Fitting a minibinder to a Hymenobacter carboxypeptidase regulatory-like domain

A phenylalanine sits in a loop of this target, offering a flat, greasy ring for a binder to lean on. It belongs to a carboxypeptidase regulatory-like domain-containing protein from Hymenobacter, possibly shown here as a single domain. Nothing has been assayed: every structure and every effect on binding is a model's prediction.

The target sequence: MLLSVAGFVSCNSERVTSSPSSLRGQEEVRFRAAPGSAPVLVGRVQVVDEAGRFPVAKALVSIDGQAHYTDAFGAYRVPVAPGKHQVVVEHTGMRPARTTVKVEPGDSVQVTFYLRHND

The starting binder, 65 residues long: MSEEEKELAKKYMKASDEEQREFRKFIIKKAKKEGSKDSPEEAFMKYFVEVMKEFLKIIKKKRKQ

A model of the two together, with the target as the first chain:
């Protein structure tokens, strides 16, 4: 499943940090969690190279030290409690990315990471 | 997601980093051949099944696979 989350929940997006061509390494979008559902951290891991951005399969997404892995299309989805979460994204041959994501009660966060190859 | 796409995705997940890098080149070639205006990310999603089928044939031919 492509992570078409932004498209399906876009009417509820409350905050957009939009910098997909940015070399800062991430983009965040917050959205309302479905009633009765736990918040999620959801998103994609992509690599940026000269041909553009491509999904990164098998990227390690560590959330508060717990390992999760992206699928073939670079997608991940992890239920989380409200609060701050440390996210570290790694893949062989790429520079790691890390950030802290604050998840507010009742909200979920879509975070897409843009990695660079090591040279 | 179709069952075929799921099976191909599983095989892609087992490919080496180098093989996955080569696969991305095949996606770009396919998009160009089709005259596609899609971004590389969109082309990857759109052509994954077709390109992965061809890619598996190439990997098998490289001996021992």

That ring is the target's Phe73, and the binder's first and third helices both rest on it. The second helix lies against the target's Phe54 and His117. This design is the current lead until a mutant betters it.

What happens with Y12V in helix 1 and S39Q in the loop before helix 3? The modelled interface deteriorates sharply, and no reliable pose emerges. The binder's Tyr12 rests on the target's Ala57 and Ala72, which a short valine may fail to reach. Its Ser39 has no stable contact to lose.

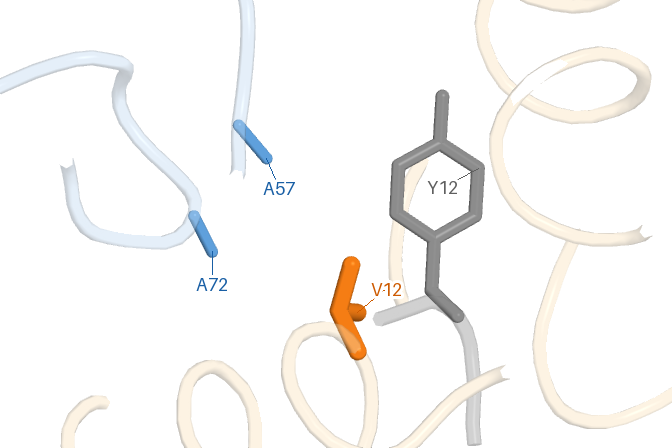
Y12V beside the target's Ala57 and Ala72, with the old side chain gray, the new one orange and target residues blue. In every panel, a dashed line is a polar contact in that particular model; the description keeps to bonds found in a majority of the models.

How about M13Q with P40Y? The pair is predicted to be strongly deleterious, leaving the binder without a convincing placement. Its Met13 nestles among the target's Ala57, Lys58, Asp71 and Ala72, and its Pro40 meets the target's Phe54. Polar glutamine may suit the first spot poorly, or tyrosine may crowd the second.

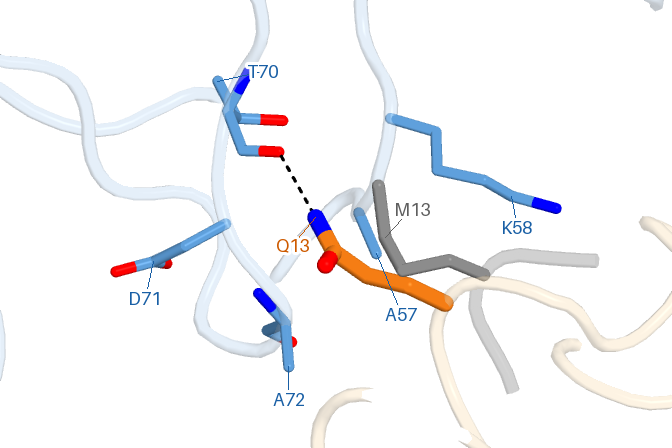
M13Q with the target's Ala57, Lys58, Thr70, Asp71 and Ala72.

Do E5I and E41D make a difference? Together they are predicted to be neutral, so the current lead stays. The binder's Ile5 leans on the target's Phe73 as glutamate did, though its Met1 slips off the ring. Its Asp41 keeps the hydrogen bond to the target's Gln46 and the backbone pairing with Arg53.

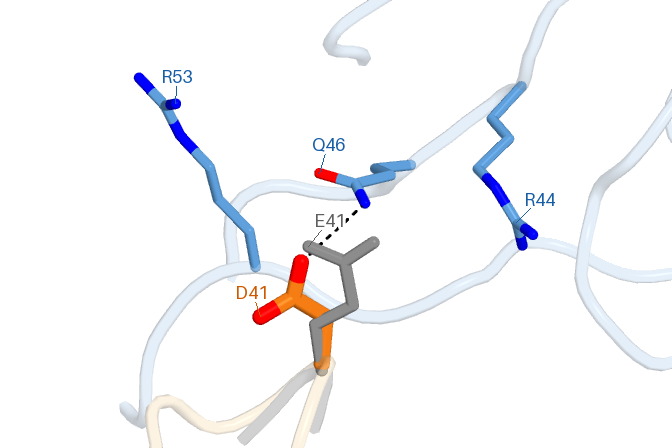
E41D with the target's Arg44, Gln46 and Arg53.

What if Y12K and E41R add positive charge? The modelled interface deteriorates severely, with no dependable pose. Lysine replaces the ring covering the target's two alanines, while arginine replaces Gln46's partner and brings a like charge near the target's Arg44. Either could be responsible.

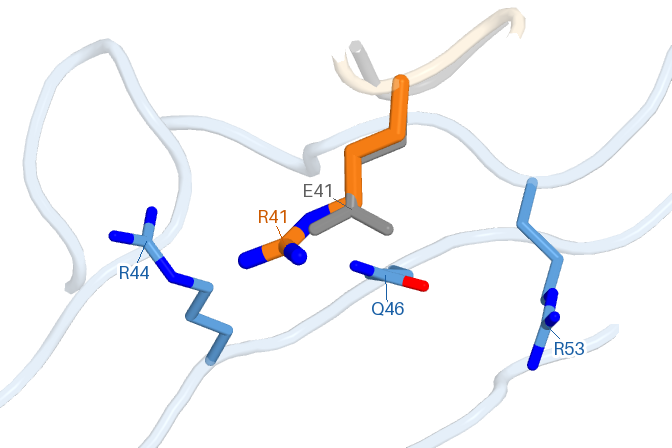
E41R with the target's Arg44, Gln46 and Arg53.

How do D17A and I28V in helix 2 fare alongside P40G? The modelled interface improves, and all three edits carry forward. The binder's Ala17 settles on the target's Thr92, which aspartate only grazed. Its Val28 holds the target's Phe54, and its Gly40 only brushes that region. Elsewhere, the binder's Phe44 gains Phe54, its Glu41 gains the target's Pro55, and its Arg21 trades a hydrogen bond to His117 for a salt bridge with the target's Asp119. Smaller side chains may allow a closer fit, but no single edit can take the credit.

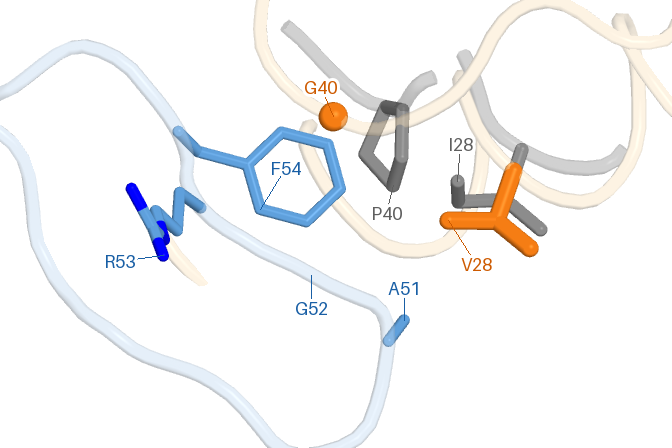
P40G and I28V with the target's Ala51, Gly52, Arg53 and Phe54.

What comes of pairing Y12V with A17P? The combination is predicted to be highly deleterious, and the pose becomes uncertain. Proline could disturb helix 2 where it meets the target's Thr92, but the repeated loss of the binder's Tyr12 is also suspect.

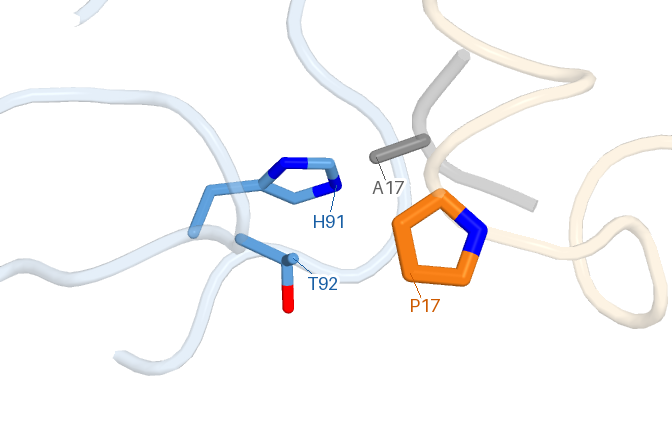
A17P near the target's His91 and Thr92.

What about F26A in helix 2 with S39Q? This mutant is predicted to be beneficial and becomes the current lead. Binder position 26 has no stable target contact before or after. The new Gln39 skims the target's Ala51, and the binder's Gly40 gains a backbone hydrogen bond to that alanine, although the Asp119 salt bridge drops out. Since glutamine is tolerated here, Y12V looks the likelier culprit in the first mutant.

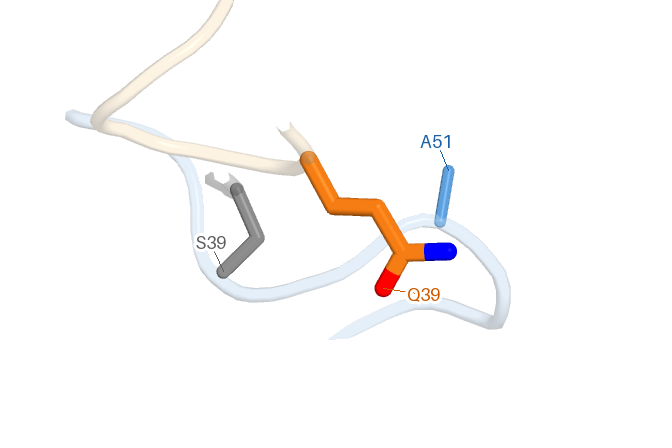
S39Q beside the target's Ala51.

How does the binder respond to E5K and the loop edit S16T? The modelled interface improves, and both are kept. The binder's Lys5 lies on the target's Phe73, as glutamate did, and position 16 remains without a steady partner. The gain appears at the binder's Gln20, which now hydrogen bonds to the target's His91 and the backbone of Ala57. The contacts do not show how the edits bring this about.

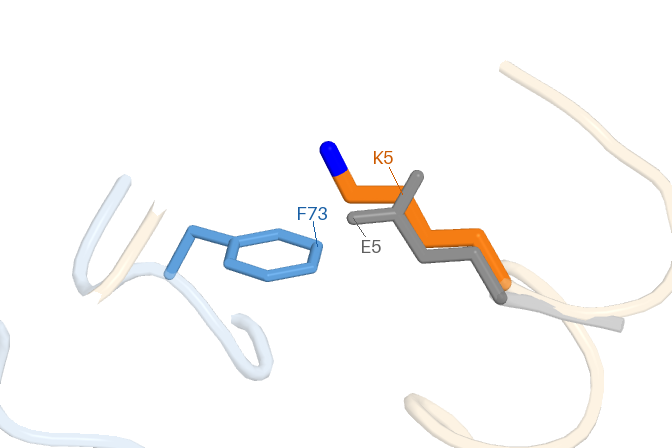
E5K beside the target's Phe73.

What do E41K and F44Q do in helix 3? They are predicted to be strongly deleterious. In the current lead, the binder's Glu41 forms a salt bridge with the target's Arg44 and a hydrogen bond with Gln46. Lysine loses both and puts positive charge beside that arginine. The binder's Phe44 spans the target's Phe54, Pro55 and Phe73, whereas glutamine keeps only Pro55. Both Gln20 hydrogen bonds go too.

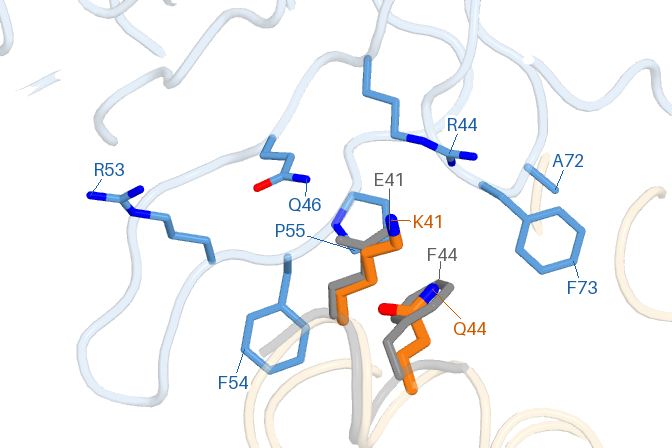
E41K and F44Q with the target's Arg44, Gln46, Arg53, Phe54, Pro55, Ala72 and Phe73.

And E41D with F44V, at the same positions? The modelled interface deteriorates, though less steeply. The binder's Asp41 keeps the salt bridge but misses the target's Gln46, while its Val44 holds Phe54 and Pro55 but falls short of Phe73. Retaining the acid and some greasy bulk may soften the loss. E41D appeared in a neutral pair earlier, which points tentatively to the valine.

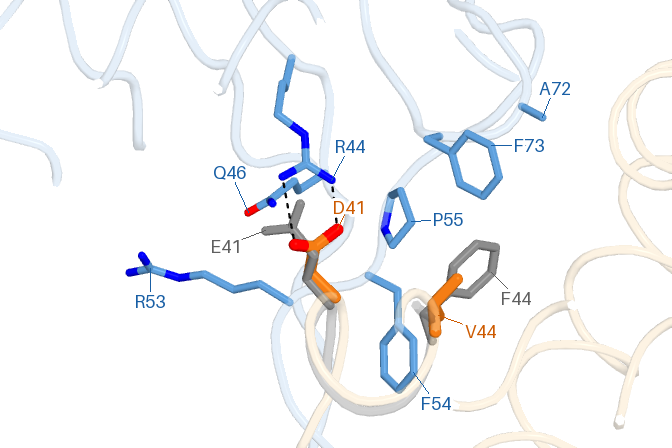
E41D and F44V with the target's Arg44, Gln46, Arg53, Phe54, Pro55, Ala72 and Phe73.

Where do R21N and G40I take the design? The modelled interface deteriorates drastically, and no pose can be trusted. In the current lead, the binder's Arg21 lies on the target's His117 and again pairs with Asp119, a job for which asparagine is short and uncharged. Branched isoleucine may also strain the loop where glycine bonds to the target's Ala51.

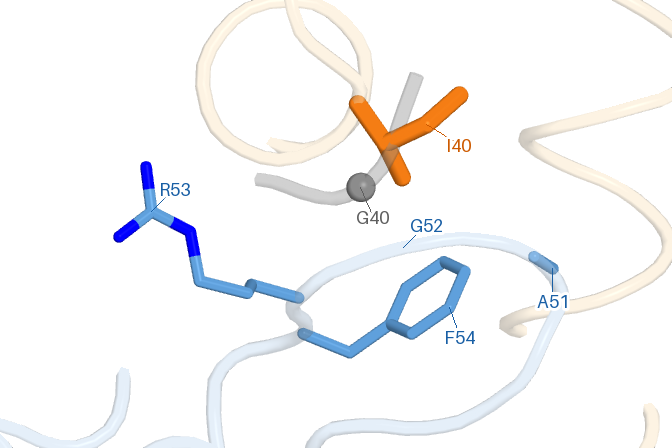
G40I with the target's Ala51, Gly52, Arg53 and Phe54.

What follows from K5S and I27V? The pair is predicted to be deleterious. The binder's Ser5 loses the target's Phe73, while position 27 only grazes Phe54 either way. A backbone hydrogen bond gained between the binder's Met13 and the target's Lys58 does not compensate. Glutamate, isoleucine and lysine all reach Phe73 from position 5, so size probably matters more than charge for this contact.

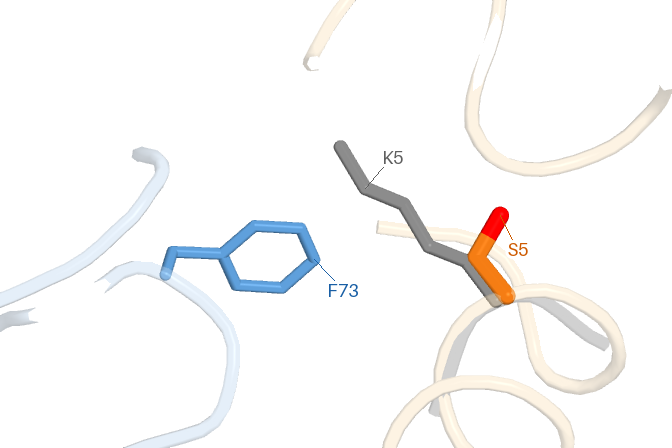
K5S beside the target's Phe73.

How do V28T and F48S play out? The modelled interface deteriorates greatly. The binder's Val28 touches the target's Ala51 and Phe54, but the more polar threonine keeps only Ala51, even as neighbouring Ile27 moves onto Phe54. In helix 3, serine gives up the contact that the binder's Phe48 makes with Phe73, and Gln20 loses the target's His91. Uncovering both rings at these positions plausibly explains the drop.

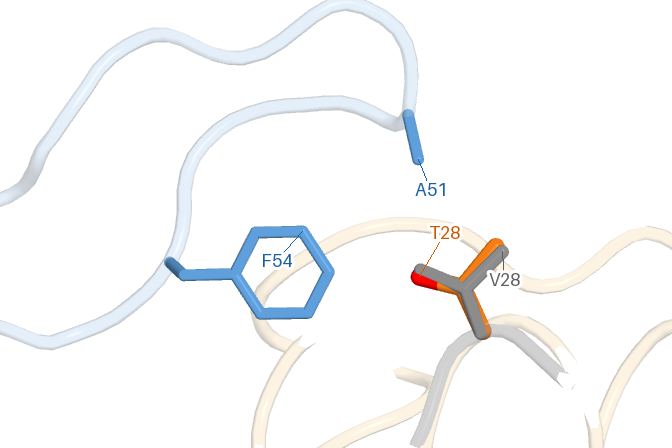
V28T with the target's Ala51 and Phe54.

What is the effect of A17N, E41Y and F48Y? The trio is predicted to be severely deleterious. The binder's Asn17 leaves the target's Thr92 and hydrogen bonds to His91, while its Gln20 loses both hydrogen bonds. Its Tyr41 hydrogen bonds to the target's Arg44 but forfeits the salt bridge and Gln46. Its Tyr48 still meets Phe73. New backbone bonds to the target's Lys58 apparently cannot offset the lost polar pairings.

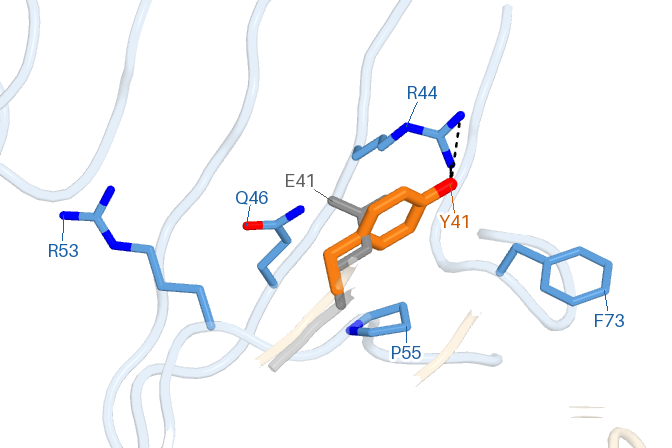
E41Y with the target's Arg44, Gln46, Arg53, Pro55 and Phe73.

What happens when M13F joins F48V? The modelled interface deteriorates sharply, with no credible pose. A rigid ring replaces the flexible methionine against the target's Lys58, Asp71 and Ala72, and valine offers Phe73 much less surface. Either change might unseat the binder.

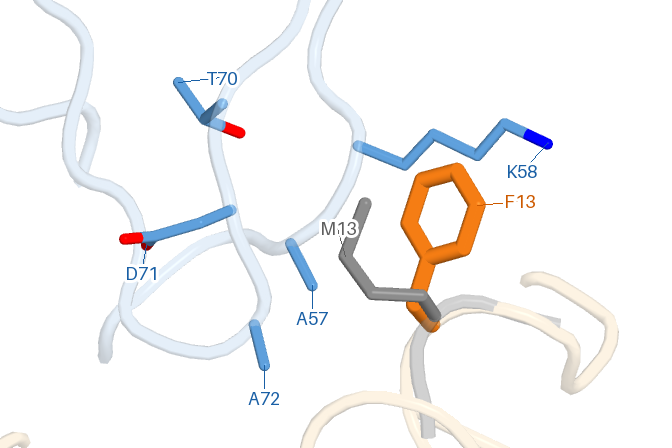
M13F, laid onto the earlier design's pose, with the target's Ala57, Lys58, Thr70, Asp71 and Ala72.

How about Y12P, M13W and E41Q? They are predicted to be highly deleterious, and the binder's placement is unresolved. Proline removes the ring over the target's Ala57 and Ala72 and may kink helix 1, tryptophan adds bulk next door, and glutamine cancels the charge that pairs with the target's Arg44. These effects cannot be separated.

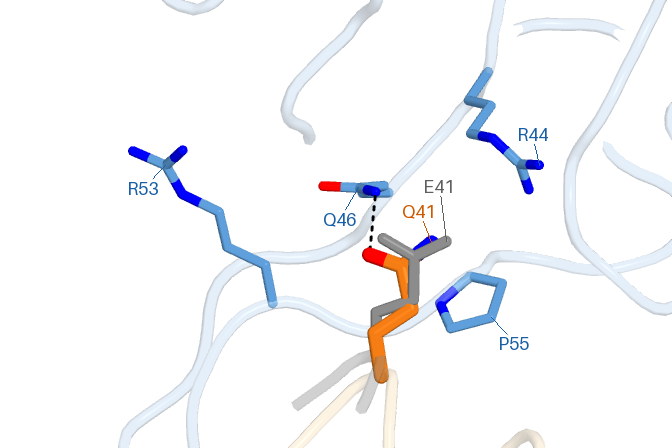
E41Q with the target's Arg44, Gln46, Arg53 and Pro55.

What if V28I restores the original isoleucine, alongside F55H in helix 3? The modelled interface deteriorates greatly. The binder's Ile28 keeps the target's Phe54 but loses Ala51. Its Ala9 leaves Phe73, its Ala17 leaves Thr92, and its Gln20 releases Ala57's backbone. Binder position 55 has no stable target contact either way, so histidine might act through the binder's own fold. The contacts leave the cause open.

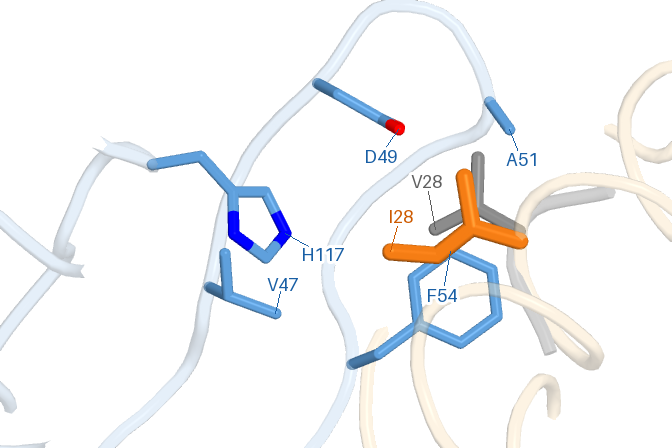
V28I, with the old binder laid onto the new pose, near the target's Val47, Asp49, Ala51, Phe54 and His117.

What do R21T, R24Q and F48K bring? This mutant is predicted to be strongly deleterious and has no reliable pose. It shortens the binder's Arg21, partner of the target's His117 and Asp119, and its Arg24, which lies across Val47 and Phe54. It also removes a ring from against Phe73. Any of these losses could contribute.

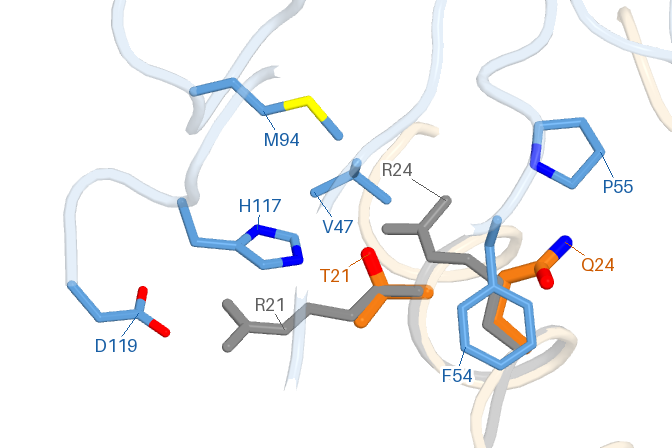
R24Q and R21T, laid onto the earlier design's pose, with the target's Val47, Phe54, Pro55, Met94, His117 and Asp119.

How does M13F fare with I27L? The modelled interface deteriorates severely. The binder's Phe13 touches the same three target residues as methionine, and its Leu27 still just brushes Phe54. However, its Tyr12 loses the target's Ala72 and its Gln20 loses both hydrogen bonds, so the ring may be nudging its neighbours aside. A pose survives here, hinting that F48V contributed to its loss earlier.

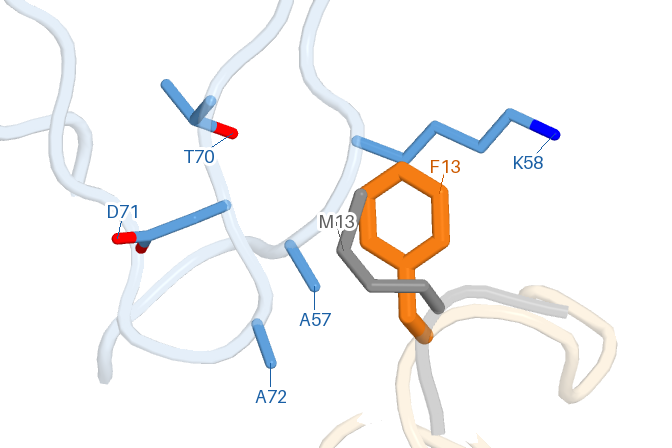
M13F with the target's Ala57, Lys58, Thr70, Asp71 and Ala72.

The best design overall carries E5K, S16T, D17A, F26A, I28V, S39Q and P40G. Its modelled interface is confidently placed and greatly improved over the start.

Its sequence: MSEEKKELAKKYMKATAEEQREFRKAIVKKAKKEGSKDQGEEAFMKYFVEVMKEFLKIIKKKRKQ

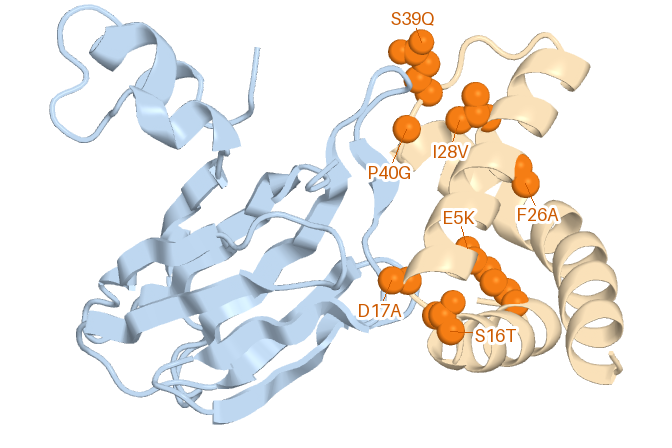
The final complex, with the target pale blue, the binder pale orange and side chains that differ from the start as orange spheres.

The predictions favor covering the target's Phe73 and Phe54. That means phenylalanines at binder positions 44 and 48, supported by Met45, a side chain long enough to reach at 5, valine at 28 and the long stem of Arg24. They also favor tyrosine at 12 over the target's Ala57 and Ala72, with flexible methionine at 13.

Around that packing, the favored binder has an acid at 41 for the target's Arg44 and Gln46, arginine at 21 for His117 and Asp119, and glutamine at 20 for His91 and Ala57's backbone. Small residues at 17 and 40 appear to suit the approach to the target's Thr92 and Ala51. Because the edits came in groups, these preferences are inferences, but the predictions argue against shrinking the aromatic side chains, adding bulk at 13 or 40, or placing positive charge at 41.